Side-chain replacements in a nanobody against a DUF4440 domain-containing protein

The target is a DUF4440 domain-containing protein from Thiotrichales.

Target sequence: MKLIKVFALFLVLHGSAWAGAHFYLSQNKPEVLVVVDTSYAMKTKFSEVSDWIDDFESGSRYKTVVIGTDKALLGELSKLKAQSVIFRTAFGRMTDASLDRYAKYPAKERILLSDGTVKSKGWKVISF

Starting nanobody, numbered sequentially along the chain: EVQLVESGGGLVQAGGSLRLSCVASGITLADNFLAWYRQPPGNERDWVATIHKGFTTYADSVKGRFTVSRDNAKNTLYLQMNSLEPEDTATYYCWDANSDIWGQGTLVTVSS

In silico complex, binder last:
């Protein structure tokens, strides 16, 4: 009887710690800013970019993915009507200036999906 | 049900100022991604500015002249437009990215 009560208390304490950690992480998701190069040079790569974004989102349980492009900041990926929204106004131009508009966005991680021609400090570049 | 209503458009001389408002009903704007777009006569709809929480960003053509802001208590998005130029003539729309809802637009005409 005493061992059962001690074991039950142990389970409650550890279960409560797990539940608390899950709740905190679910309520305080860090934002990851993913900027998509929608220039004409990327046209043949849009499908691959879309697949990458799907894979990235599926692995991002405790992160909020925010999508921007060379042309606009679009919003949370999970709240976009469809991924096709990202390419709706394609054929912009990715430059250092395009990235500078996001410089103060409070993101934990910054990822640029592009062809590798633009590189900037503080951005993880994924080339296609 | 969910509506965004723009107001504050009108005729103004170059160098003048206007403040546009976008009042939401049926939805709480809060920390949504909110944006202003504009459509010049005979042209496509162009992005102007986005606000999310305390972050704002602007198209290069309006940076330094326009300021986007939000009043959560009034459930209203604002665009303060200063140093207006004739090329700023357009119908201005607000957009809530979280619901993908657009307003009906408000016309701004800047005369030289």
């Amino acid at each position: 009887m005493k061992l059962i009560k001690v074991f039950a208390l142990f389970l409650v304490l550890h279960g409560s710690a797990w539940a608390g950690a899950h709740f905190y992480l679910s309520q305080n998701k860090p934002e990851v800013l993913v900027v998509v190069d929608t220039s004409y040079a990327m046209k043949t790569k849009f499908s691959e970019v879309s697949d990458w974004i799907d894979d990235f989102e599926s692995g991002s349980r405790y992160k909020t993915v925010v999508i921007g492009t060379d042309k606009a900041l679009l919003g949370e990926l999970s709240k976009l009507k469809a991924q096709s929204v990202i390419f709706r106004t394609a054929f912009g131009r990715m430059t250092d200036a395009s990235l500078d508009r996001y410089a103060k966005y409070p993101a934990k991680e910054r990822i640029l999906l592009s062809d590798g021609t633009v590189k900037s400090k503080g951005w993880k570049v994924i080339s296609f | 049900e969910v509506q965004l209503v723009e107001s504050g458009g009108g005729l103004v001389q170059a160098g003048g100022s206007l403040r546009l408002s976008c009042v939401a009903s049926g939805i709480t704007l809060a920390d949504n991604f909110l944006a202003w777009y504009r459509q010049p006569p005979g042209n496509e709809r162009d992005w102007v500015a986005t606000i999310h929480k305390g972050f704002t960003t602007y198209a290069d053509s309006v940076k330094g002249r326009f300021t986007v802001s939000r009043d959560n208590a009034k459930n209203t998005l604002y665009l303060q437009m200063n140093s207006l130029e004739p090329e700023d003539t357009a119908t201005y729309y607000c957009w809530d990215a979280n619901s993908d809802i657009w307003g009906q637009g408000t016309l701004v005409t800047v005369s030289s």

All structures and binding outcomes are computed predictions, and none has been measured experimentally.

1. F55G removes a CDR2 ring lying against target L73, K104, Y105 and P106, while N98S alters a CDR3 residue that grazes target K79. The variant is predicted to bind far worse than the starting design. No reliable complex emerges, plausibly because glycine leaves that largely nonpolar patch uncovered.

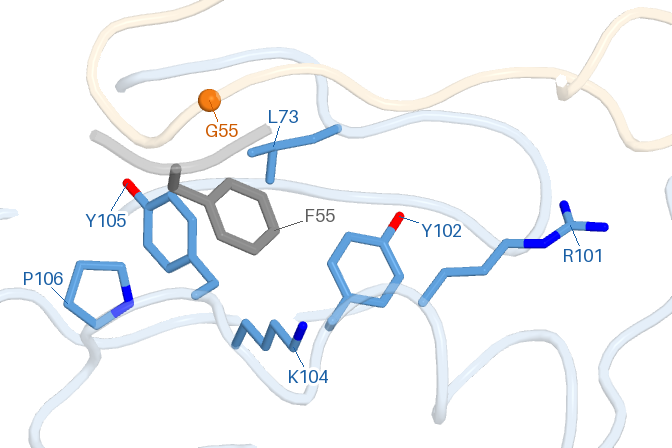
F55G near target L73, K104, Y105 and P106, with the old side chain gray, the new orange and target residues blue. Dashes in these pictures mark polar contacts in a single prediction; some don't hold up in repeat predictions, and the text doesn't count them.

2. F33E and T50Q replace a CDR1 ring resting on target V66, L73, G75, E76 and Y105, and a CDR2 threonine touching L73. If tested, the pair is expected to fall far behind the starting design. Its placement is uncertain; a charge among nonpolar groups and a longer side chain beside L73 could each contribute.

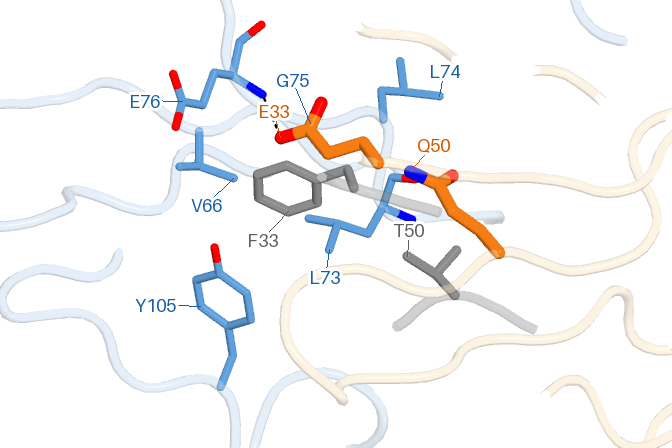
F33E and T50Q near target V66, L73, G75, E76 and Y105.

3. G54D changes a CDR2 residue without steady target contact, and N98D acidifies the one grazing target K79. The binder carrying both is predicted to outperform the starting design and becomes the current lead. D98 forms a salt bridge with K79, although binder D100 loses its bridge to target K81. Since D54 makes no steady contact, the new charge pair is the likelier cause.

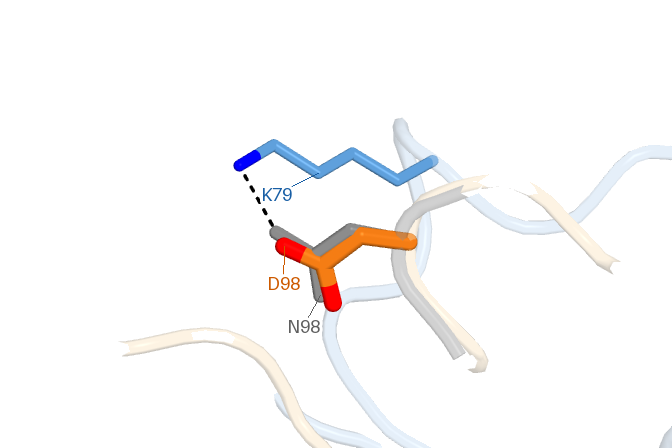
N98D beside target K79.

4. K53R in CDR2 and A97S in CDR3 replace residues lightly touching target E31 and target L74 and K79, respectively. Together they appear to improve predicted binding, and both are carried forward. R53 forms a salt bridge with E31, and the S97 hydroxyl suits the backbone of strand residue L74, making a hydrogen bond. Binder W95 also meets L74, and binder D100 pairs with target R88, so the gain may be shared.

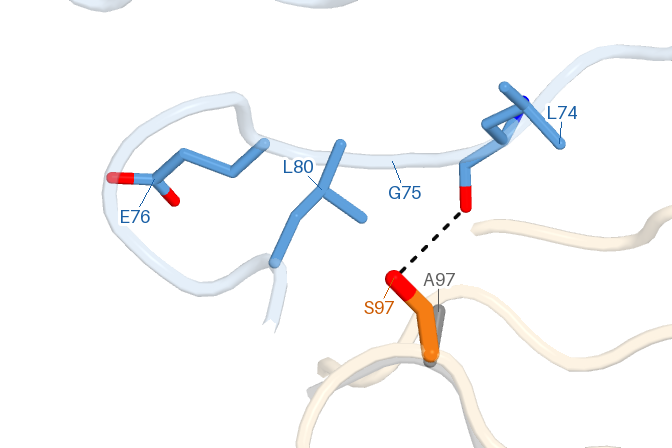
A97S near target L74, G75, E76 and L80.

5. T50R replaces a threonine that now both touches target L73 and hydrogen-bonds to its backbone. D100E lengthens the CDR3 aspartate lying against target K81 and paired with R88. The binder bearing them is predicted to underperform the current lead by a wide margin. No dependable arrangement is found, perhaps because arginine cannot fit where threonine sits.

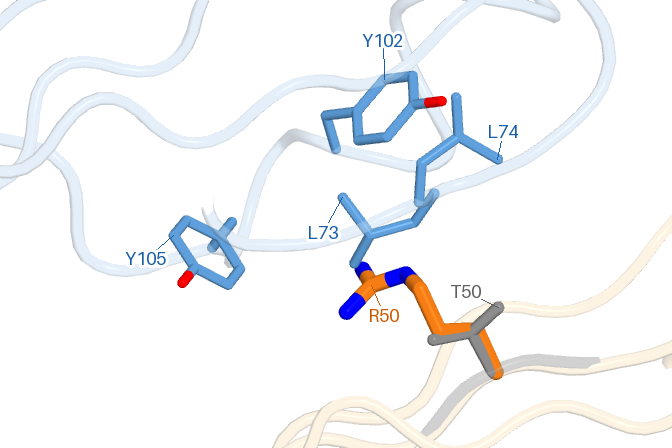
T50R near target L73, L74, Y102 and Y105, with the designs superimposed.

6. H52Y, T57K and D100W are introduced together. In CDR2, H52 brushes target E31 and Y105, while T57 touches target L73 and hydrogen-bonds to the R101 backbone; D100 contacts target K81 and R88. All told, the variant is predicted to bind much more weakly, and it cannot be placed reliably. Lysine near R101 and the loss of the acid facing R88 are both plausible liabilities.

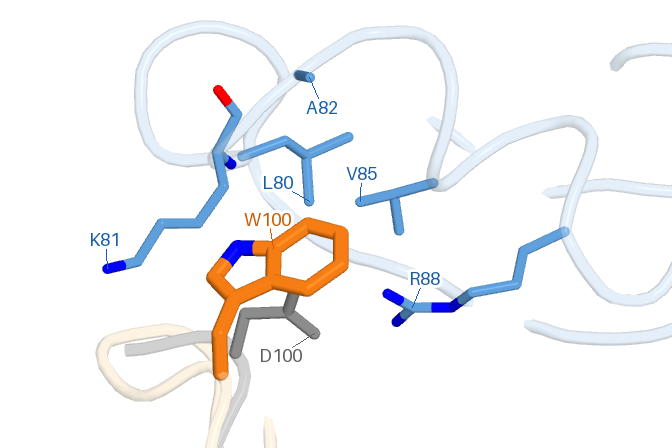
D100W near target K81, V85 and R88, with the designs superimposed.

7. F33Y adds a hydroxyl to the ring against target V66, L73, G75 and Y105, while R53I and D100Y replace the partners of target E31 and R88. This variant is predicted to bind far worse than the current lead. The complex is poorly defined, and with those salt bridges removed as well, the hydroxyl's own effect is unknown.

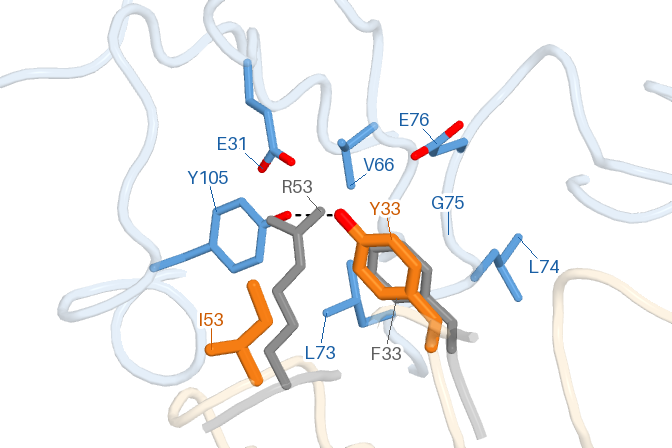
F33Y and R53I near target E31, V66, L73, G75 and Y105.

8. D98G and D100E alter the acids paired with target K79 and R88. In a test, the variant would be expected to trail the current lead badly. G98 only grazes K79, while E100 contacts target L80 and K81 and hydrogen-bonds to the K81 backbone. Both salt bridges and the binder's S97 hydrogen bond disappear, suggesting that the new contacts are poor compensation.

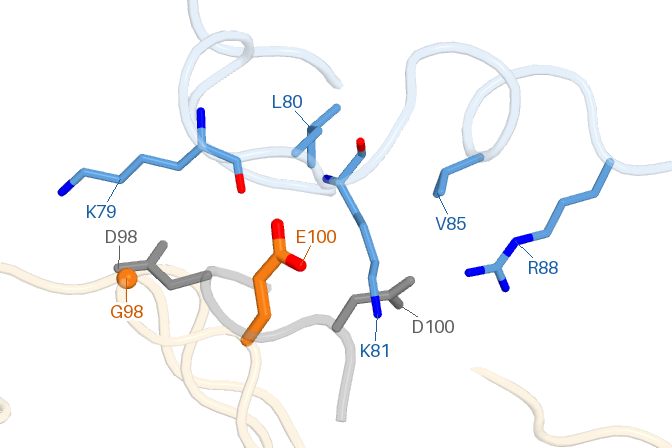
D98G and D100E near target K79, L80, K81 and R88.

9. Y58F removes a hydroxyl from a CDR2 residue skimming target R101, and D100G removes the side chain contacting target K81 and R88. The binder carrying them is predicted to underperform the current lead. F58 still skims R101, but G100 scarcely reaches K81, and both the R88 bridge and the S97 hydrogen bond are lost. The aspartate may therefore help position CDR3.

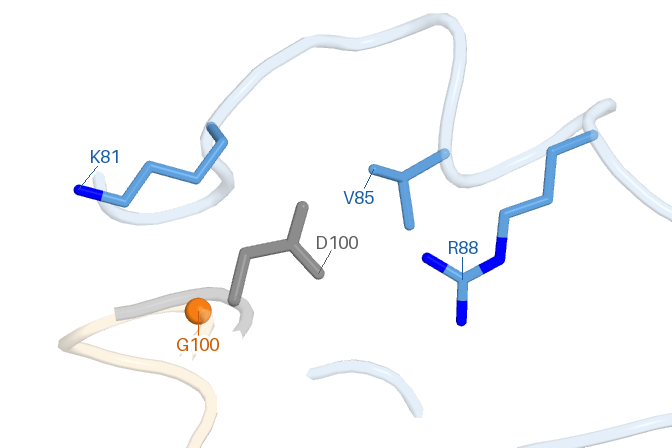
D100G near target K81, V85 and R88.

10. L29I and N32R change CDR1 residues without steady target contact, while T57V replaces the threonine touching target L73 and bonded to the R101 backbone. The combination appears to improve predicted binding and becomes the current lead. V57 gives up the hydrogen bond but rests against both L73 and R101, suggesting that a nonpolar group of similar size suits this site. I29 and R32 make no steady contact, though they could act indirectly.

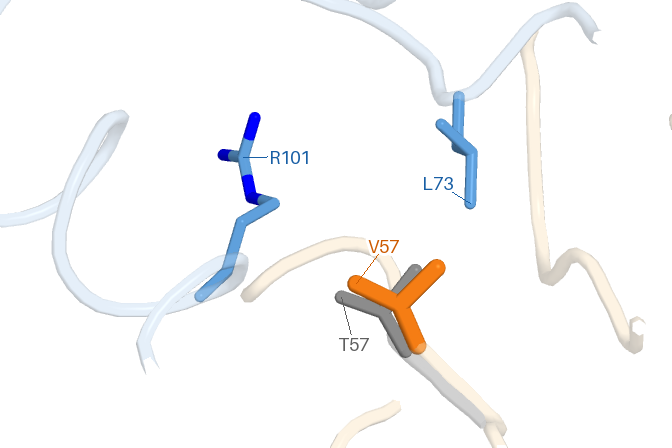
T57V beside target L73 and R101.

11. Y58W enlarges the ring skimming target R101, and D98E lengthens the acid that touches target K79, by now without a steady salt bridge. The binder bearing both is predicted to perform about like the current lead, which is retained. These contacts persist. Binder F55 trades target L73 and K104 for P106, while binder V57 gains target Y102 and Y105, so the changes may offset one another.

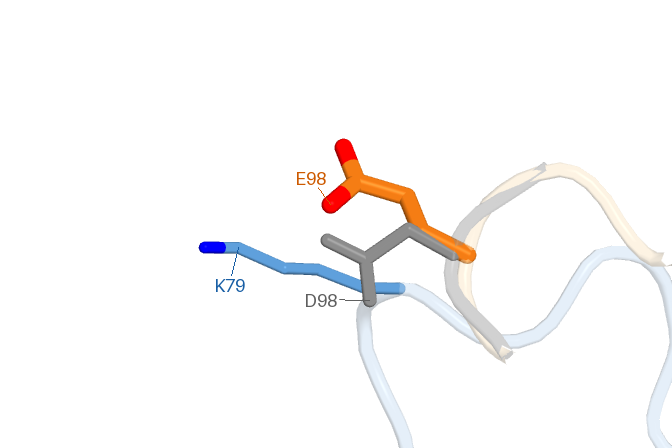
D98E beside target K79.

12. T50H replaces the threonine bonded to the target L73 backbone, and V57S the valine against target L73 and R101. Overall, predicted binding is much weaker than for the current lead. No trustworthy placement results. Histidine may crowd L73 while serine offers it less nonpolar surface.

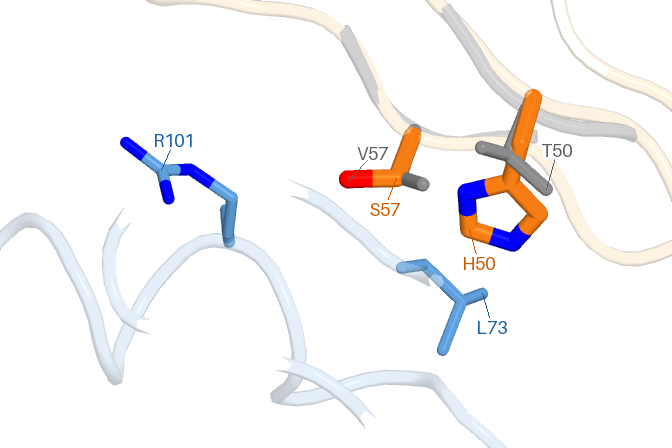
T50H and V57S near target L73 and R101, with the designs superimposed.

13. F33Y, T50W and V57D replace residues that all touch target L73, with F33 also covering target V66, G75 and Y105. The variant is predicted to bind far worse than the current lead. Its position is unresolved, consistent with excess bulk and charge around the leucine, although no single replacement can be blamed.

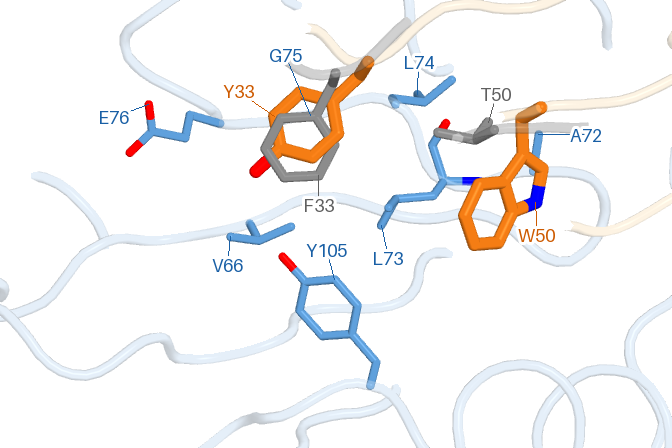
F33Y and T50W near target V66, L73, G75 and Y105.

14. F33W enlarges the ring over target V66, L73, G75 and Y105. It accompanies R53M, at a residue now only brushing target E31, and D100F, at the partner of target R88. If tested, the variant is expected to finish far behind the current lead. W33 keeps the ring's contacts and adds target E76, F100 touches target K81 and V85, M53 has no steady contact, and binder D98 regains its K79 bridge. Probably outweighing these gains, the R88 bridge is lost, as are the bridge from binder D60 to target R101 and binder W95's contacts with target L74 and V85.

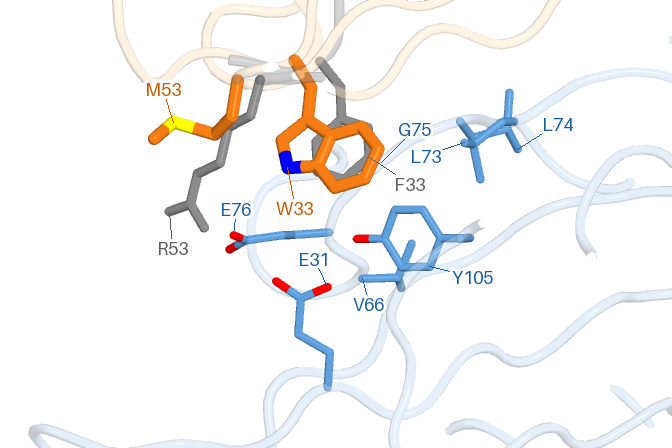
F33W and R53M near target E31, V66, L73, E76 and Y105.

15. A30E in CDR1 and D54E in CDR2 alter residues without steady target contact. The binder carrying them is predicted to roughly match the current lead, which stays in place. Neither glutamate engages the target steadily, which probably explains the tolerance.

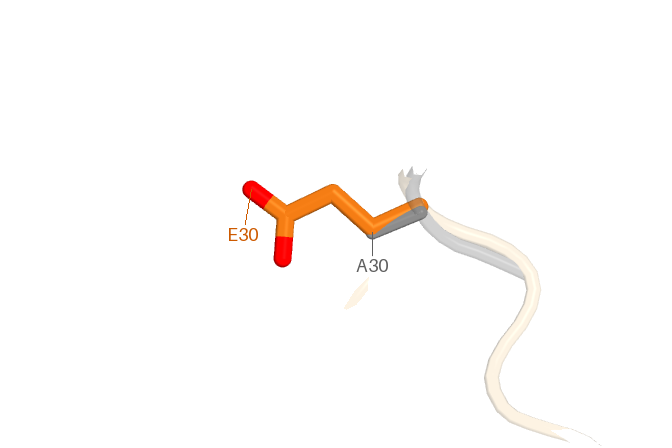
A30E, with no target residue close enough to be drawn.

16. F55W enlarges the ring against target L73, K104 and Y105, while S97H replaces the serine bonded to the target L74 backbone. The pair appears to impair predicted binding severely. No convincing complex forms in the model, possibly because one or both sites lack room for a larger side chain.

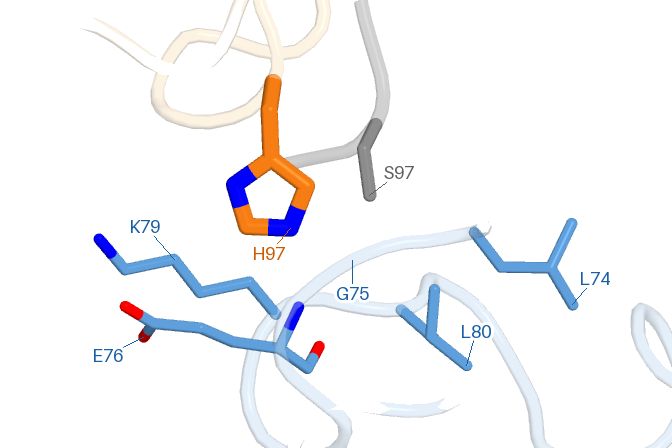
S97H near target L74, G75, E76, K79 and L80.

17. F33S removes the ring covering target V66, L73, G75 and Y105, and H52E replaces the histidine brushing target E31 and Y105. The binder bearing them is predicted to underperform the current lead substantially. It shifts on the target: S33 grazes target R88 and T89, E52 grazes target V85 and T89, and binder F55 leaves L73. This suggests that the F33 ring helps fix the binder's position.

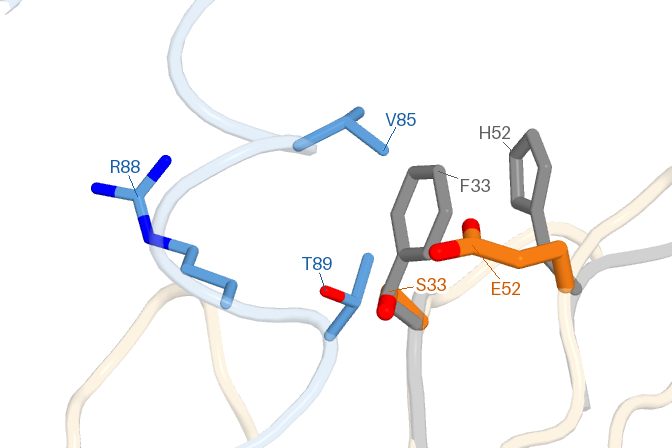
F33S and H52E near target V85, R88 and T89, with the designs superimposed.

18. F55R and V57G replace the ring against target L73, K104 and Y105 and the valine against target L73 and R101. All told, the variant is predicted to bind much more weakly than the current lead. No reliable placement is obtained. Both replacements reduce the nonpolar cover over L73, and arginine may also be repelled by K104.

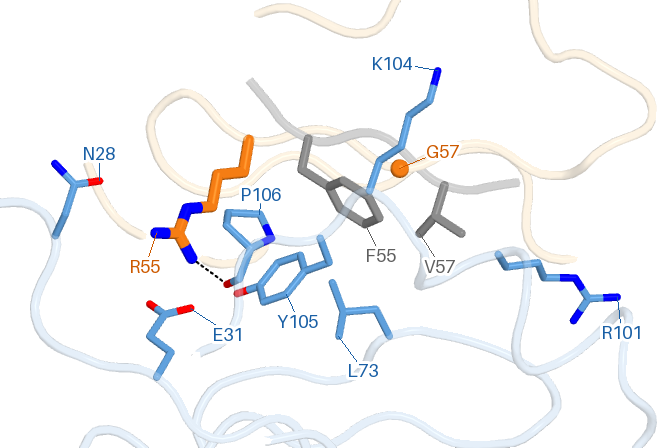
F55R and V57G near target L73, R101, K104 and Y105.

The best design overall is variant 10, which carries L29I, N32R, K53R, G54D, T57V, A97S and N98D. It has a confidently modelled interface and is predicted to bind far better than the starting nanobody.

Final sequence: EVQLVESGGGLVQAGGSLRLSCVASGITIADRFLAWYRQPPGNERDWVATIHRDFTVYADSVKGRFTVSRDNAKNTLYLQMNSLEPEDTATYYCWDSDSDIWGQGTLVTVSS

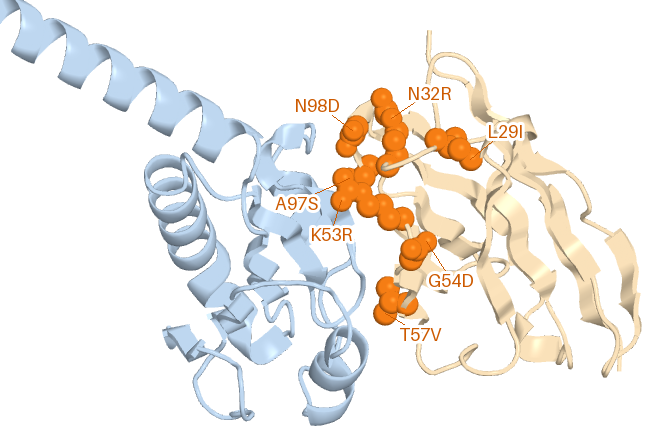
The final complex, with the target pale blue, the binder pale orange and side chains differing from the start as orange spheres.

The predictions favor a closely fitted, largely nonpolar surface around target L73. This means phenylalanine at binder positions 33 and 55, both also reaching target Y105, and valine at 57. They favor small hydroxyl side chains, binder T50 and S97, for hydrogen bonds to the backbone of target L73 and L74. Binder W47 adds contact with target K71, A72 and R101, and binder W95 with target L74 and V85, although neither was varied.

Around this core, the predictions favor acids facing the target's basic residues: aspartate at binder 100 for K81 and R88, aspartate or glutamate at 98 for K79, and the unvaried framework D60 for R101. Binder positions 30 and 54 appear tolerant. The changes to avoid are larger side chains at 50 or 97, replacement of either phenylalanine, charged or smaller residues at 57, and loss of D100. Because every variant combines replacements, these preferences remain inferences from recurring patterns.